# A nanobody interface on a DUF2255 family protein

The site on this DUF2255 family protein, from a Chloroflexota bacterium, posed a problem of mixed chemistry. Nonpolar side chains on its strands lay near exposed loop backbone and a helical edge bearing lysine and arginine, so a binder had to bury hydrocarbon without stranding polar groups. Every structure and binding outcome below was predicted, and none was measured.

Target sequence: MEIETVSRDGVVHRTIIWIVADDRDAHVRSVRGARGRWYRELRDRPEGALILAGNRVPVRGVAASDAASIELVSDLLRAKYGHRSAASTESMLTPETLPTTLRLEPA

Starting nanobody: QVQLQESGGGLVQAGGSLTLSCAVSGLIHSIEVMGWFRQAPGKEREFVAAIRRIFGTTYYTDSVKGRFTISRDNAKNTVFLQMNSLKPEDTAVYYCAAITDSLGALITNPEDYDYWGQGTQVTVSS

Numbering is sequential along each chain, rather than following an antibody scheme. Initially, the nanobody's CDR1 met target A79, K80 and H83, its CDR2 covered the nonpolar strand residues, and its CDR3 touched target E2, I16 and A53. All mutations were in the binder. Each design was built on and compared with the reference, the best design so far.

## CDR2 and CDR3 across the strands

F55E + D101E left predicted binding about the same, and the starting design remained the reference. Binder F55 had lain against target A26, V57, V59, L104 and P106, whereas glutamate found no steady partner. Binder 101 shifted its faint contact from target R84 to S88. Because the nanobody adopted a different pose, the tie did not show that the ring was dispensable in the original one.

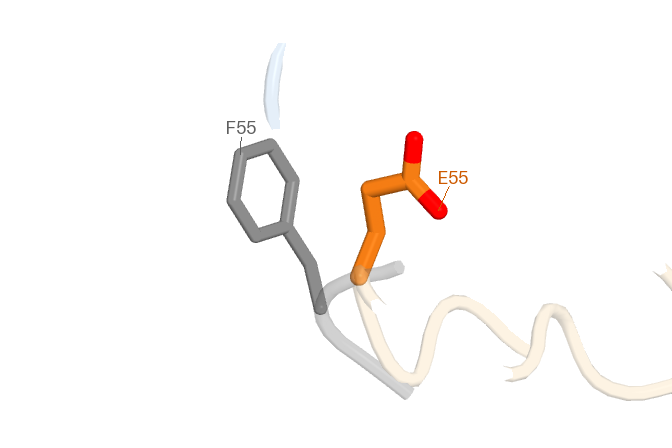
F55E with the old binder laid onto the new pose, the old side chain gray and the new orange; target residues, blue in the close-ups, are too distant to appear here. The close-ups each come from a single predicted structure, whose polar contacts are dashed; some don't hold up in repeat predictions, and the text doesn't count them.

R52L + Y59S gave a predicted gain and became the reference. Binder R52 had hydrogen-bonded to the backbone of target L52. Leucine gave up that bond but kept the packing and reached target N55, which binder 59 no longer touched. Elsewhere, binder R53 bonded to the backbone of target A21, and binder F55 reached target E105. Leucine plausibly suited its nonpolar neighbour better, although neither mutation was tested alone.

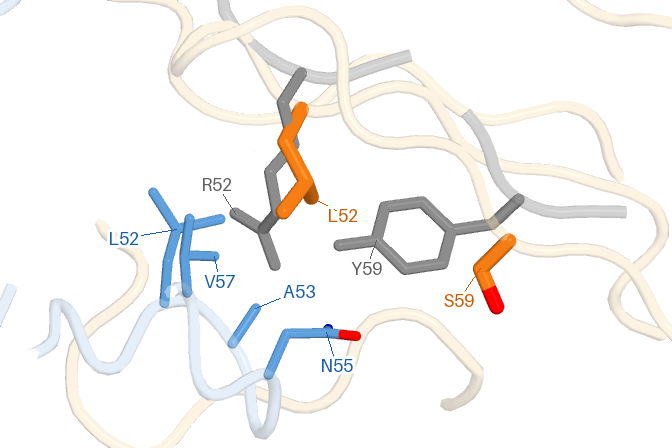
R52L + Y59S beside target L52, A53, N55 and V57.

With R53S + I107M, the modelled interface improved, and both mutations were carried forward. Serine lost the arginine's bond to target A21. Methionine kept the backbone hydrogen bond to target A53 and added packing against target N55. Binder I54 traded target I19 and A26 for V57, and binder S102 slipped off target A53, so the benefit may have come from the loops settling differently.

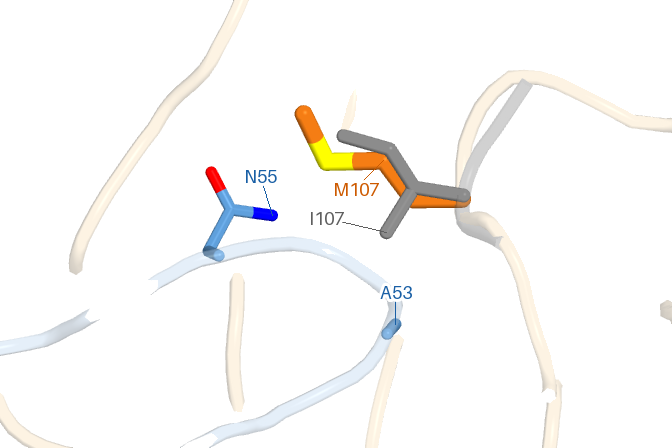
I107M with target A53 and N55.

F55R + L103K produced a large predicted loss and was discarded. No reliable pose emerged. Both mutations put positive charge where hydrocarbon had packed, at binder 55 on the nonpolar patch and at binder 103 against target E2 and I16. The cost of burying charge was a plausible cause.

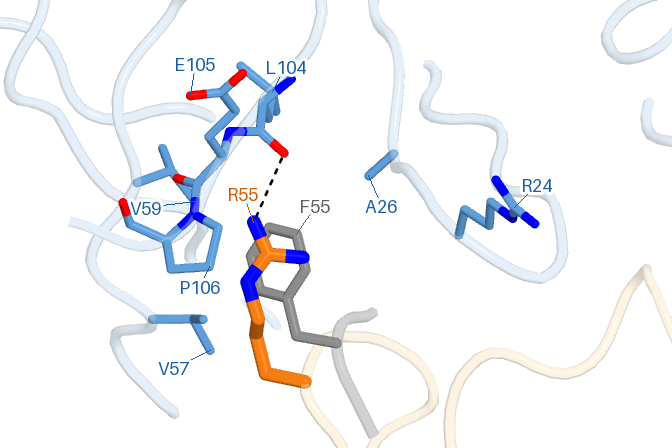
F55R with target R24, A26, V57, V59 and L104 to P106.

T57Y + N109R brought a predicted gain, making this design the reference. Binder T57 had only grazed target V57, while the larger tyrosine packed against it. Binder 109 had no steady contact before or after. Better coverage of the valine was the visible change, though an indirect contribution from arginine remained possible.

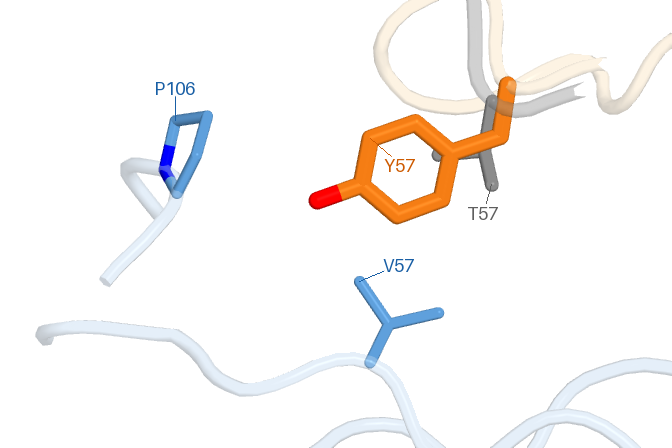
T57Y with target V57 and P106.

T58P + T108G made no appreciable difference to predicted binding, so the reference stood. Neither position held a steady target contact in either form, which may explain their tolerance of such different backbone flexibility. Binder I54 picked up target M1 without evident benefit.

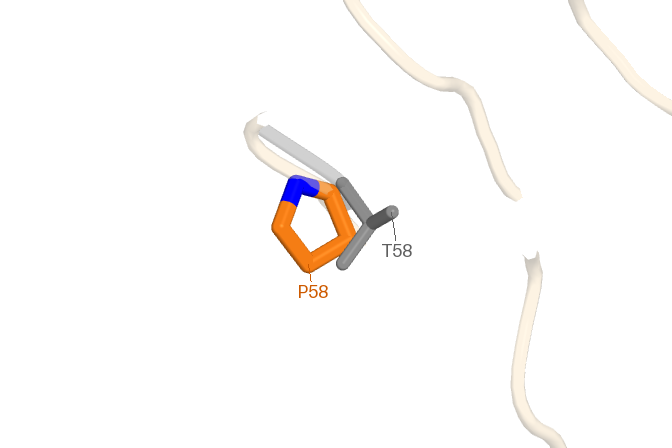
T58P, with no target residue near enough to be drawn.

The modelled interface deteriorated with F55Y + D101G, which was not kept. Tyrosine retained much of the phenylalanine's packing, extended to target R24 and D25, and hydrogen-bonded to the backbone of target D22 and L104. Binder R72 also formed a salt bridge with target D23, while binder 101 still only brushed target R84. These contacts did not explain the loss; a buried hydroxyl or a looser CDR3 might have outweighed them.

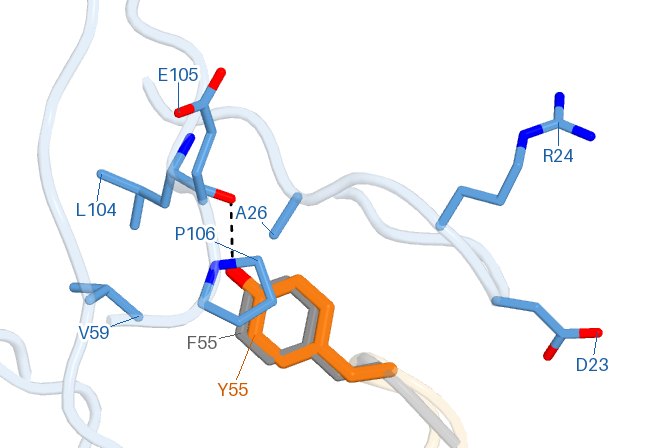
F55Y with target D23, R24, A26, V59 and L104 to P106.

## Around target L52 and the adjoining surfaces

S30Y + I54M led to a large predicted loss and was set aside. In CDR1, tyrosine packed on target K80 and R84, where serine had scarcely reached K80. Binder I54, by now seated on target L50 and L52, gave way to a methionine lying against target M1, I19, A21 and A26. The broader contact may have been a poor exchange for a snug fit on the leucines.

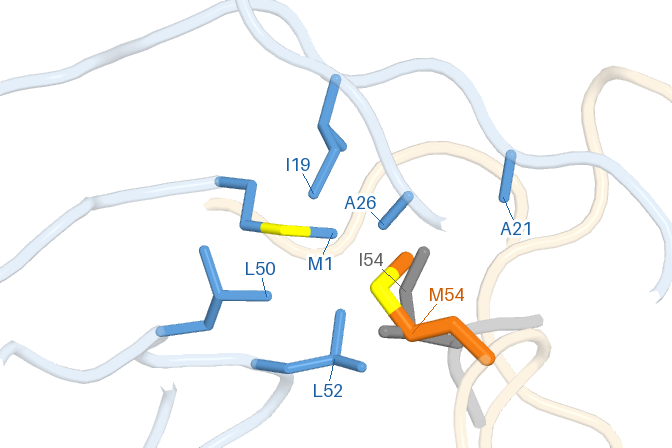
I54M among target M1, I19, A21, A26, L50 and L52.

For I54A + A105I, the predicted loss was also large, and the reference was retained. No pose could be assigned with confidence. Alanine probably could not fill the space against target L50 and L52, while a branched residue at binder 105 may have disturbed its backbone hydrogen bond to target G54.

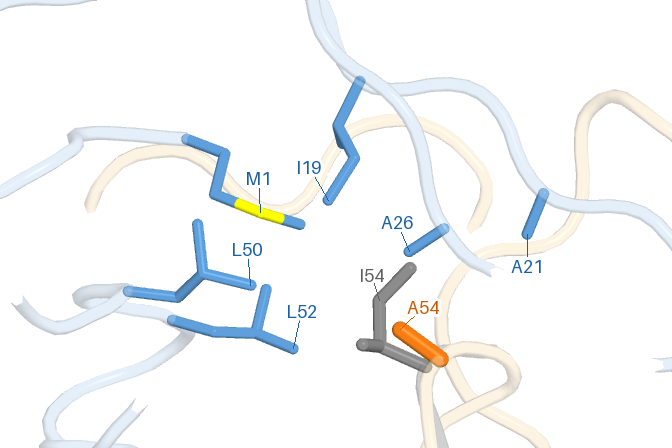
I54A with target M1, I19, A21, A26, L50 and L52.

The modelled interface deteriorated sharply under E32Y + L106F, and neither mutation was kept. Binder E32 had formed a salt bridge with target K80; tyrosine lay instead against target M1 and L52. Binder F106 packed on target G54, which leucine had only skimmed. The added packing apparently could not replace the charge pair, though the phenylalanine may itself have been costly.

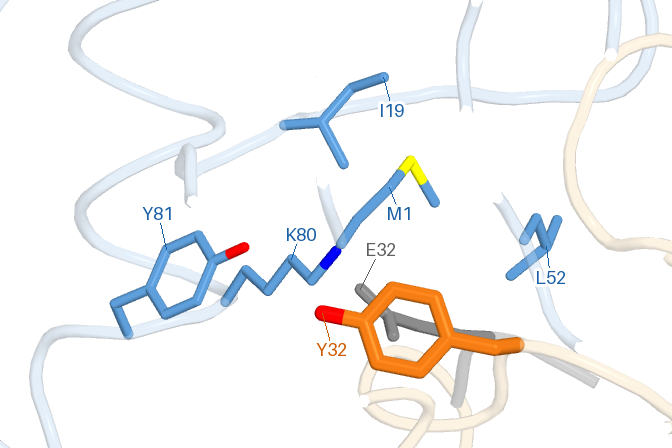
E32Y with target M1, I19, L52, K80 and Y81.

L103R + A105L resulted in a predicted loss, leaving the reference in place. Binder R103 still touched target I16 but lost target E2, forming no salt bridge despite the opposite charges. Binder L105 preserved the backbone bond to target G54. Poorer packing at 103 was one possible explanation, and added bulk at 105 another.

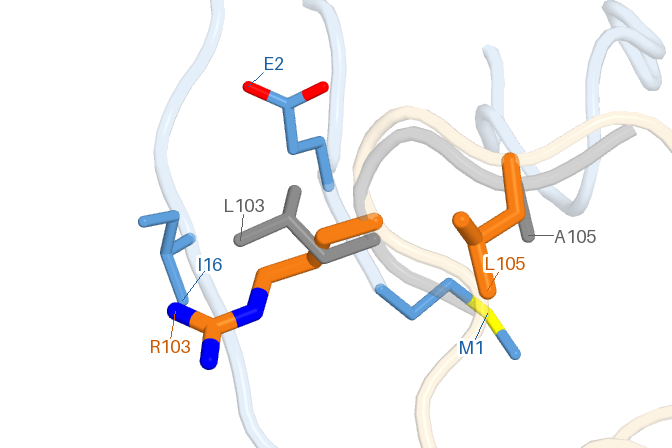
L103R + A105L, with target M1, E2 and I16.

## The helical edge and the strand contacts

A predicted loss followed S30Y + L103Y, which was dropped. Binder Y103 kept the leucine's partners, target E2 and I16. Binder Y30 again packed on target K80 and R84, but binder L27 lost target H83, suggesting that the ring had displaced part of CDR1.

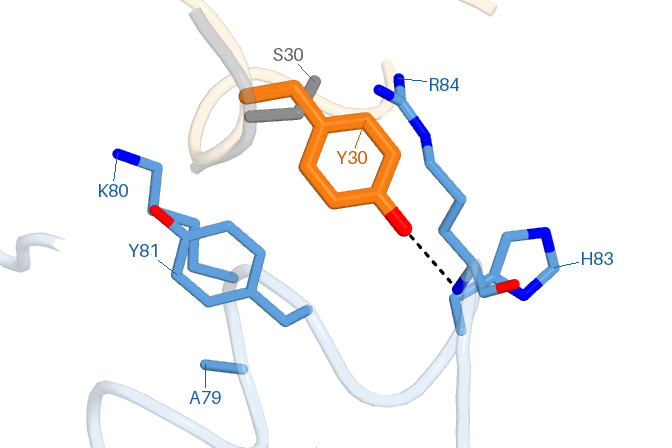
S30Y beside target A79, K80, Y81, H83 and R84.

H29Y + M107I left the modelled interface about level and was not adopted. Tyrosine covered target A79 and K80 as histidine had. Restoring isoleucine at binder 107 gave up target N55 but preserved the backbone bond to target A53, suggesting that methionine's extra reach was not essential.

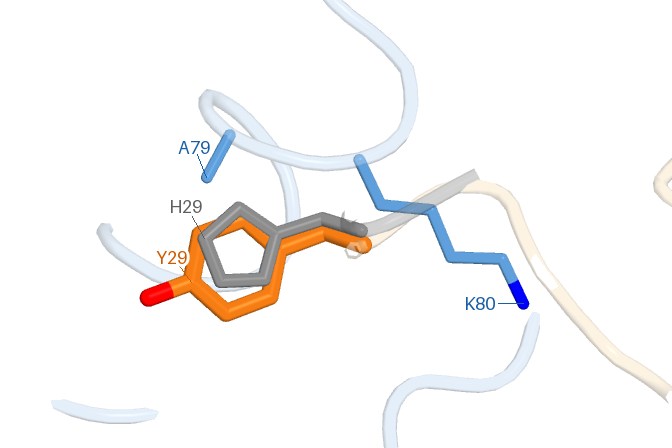
H29Y against target A79 and K80.

With S30Y + D101Q the modelled interface deteriorated, and the reference was unchanged. Binder Y30 bonded to the backbone of target K80 and packed on target Y81 and R84, while binder 101 lost its faint touch on R84. Binder H29 left target A79, and binder E32 exchanged its salt bridge for packing on target L52. Tyrosine seemed to gain contacts at its neighbours' expense.

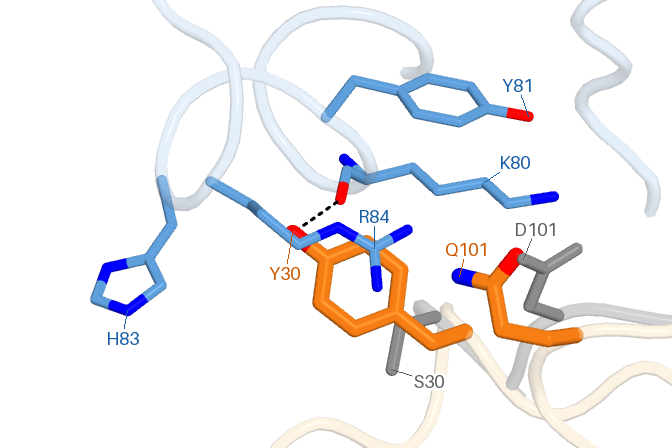
S30Y + D101Q, with target K80, Y81, H83 and R84.

F55I + T100F caused a large predicted loss and was rejected. Isoleucine reached only target L50 and V57, leaving most of the ring's patch uncovered. Binder F100 packed on target R84, which threonine had grazed, but binder L27 and H29 lost target H83 and A79, and binder I54 moved from target L52 towards A21. Nonpolar character alone was apparently insufficient at 55, although the new ring may have shared responsibility.

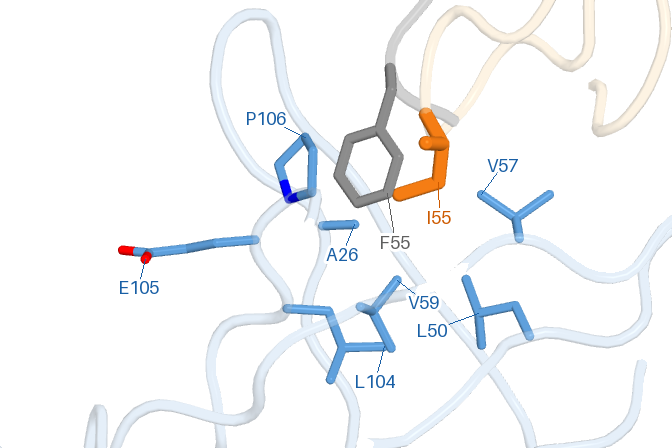
F55I with target A26, L50, V57, V59 and L104 to P106.

Predicted binding held steady with Y57I + L106D, so the reference remained. Isoleucine packed on target V57 as tyrosine had, suggesting that an aromatic ring was unnecessary there. Aspartate, like leucine, only skimmed target A53 and G54, and its charge probably stayed exposed to water.

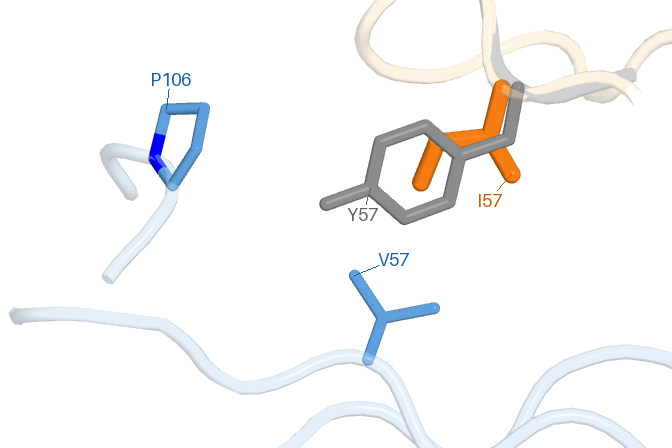
Y57I with target V57 and P106.

## The interface as a whole

The best design carried R52L + R53S + T57Y + Y59S + I107M + N109R. It represented a large predicted gain over the start, with moderate confidence in the modelled interface.

Its sequence: QVQLQESGGGLVQAGGSLTLSCAVSGLIHSIEVMGWFRQAPGKEREFVAAILSIFGYTSYTDSVKGRFTISRDNAKNTVFLQMNSLKPEDTAVYYCAAITDSLGALMTRPEDYDYWGQGTQVTVSS

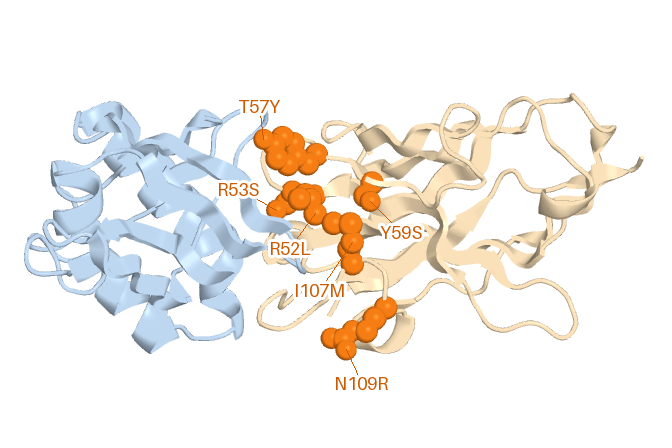
The whole final complex, with the target pale blue, the binder pale orange and side chains that differ from the start as orange spheres.

Since mutations came in pairs, individual preferences remained inferences. The predictions favored a nonpolar CDR2: phenylalanine at binder 55 over target A26, V57, V59 and L104 to P106, isoleucine at 54 on target L50 and L52, leucine at 52, and tyrosine or isoleucine at 57 against target V57. In CDR3, they favored leucine at binder 103 on target E2 and I16, with alanine at 105 and methionine or isoleucine at 107 bonding through their backbones to target G54 and A53. At the helical edge, they favored binder E32 paired with target K80, L27 on target H83, and histidine or tyrosine at binder 29.

The predictions weighed against replacing binder F55 or I54 in this pose, putting positive charge at binder 103, enlarging binder 105, and crowding the helical edge with rings at binder 30 or 100. Extra contacts generally brought no predicted benefit when they displaced the nonpolar packing or the salt bridge already in place.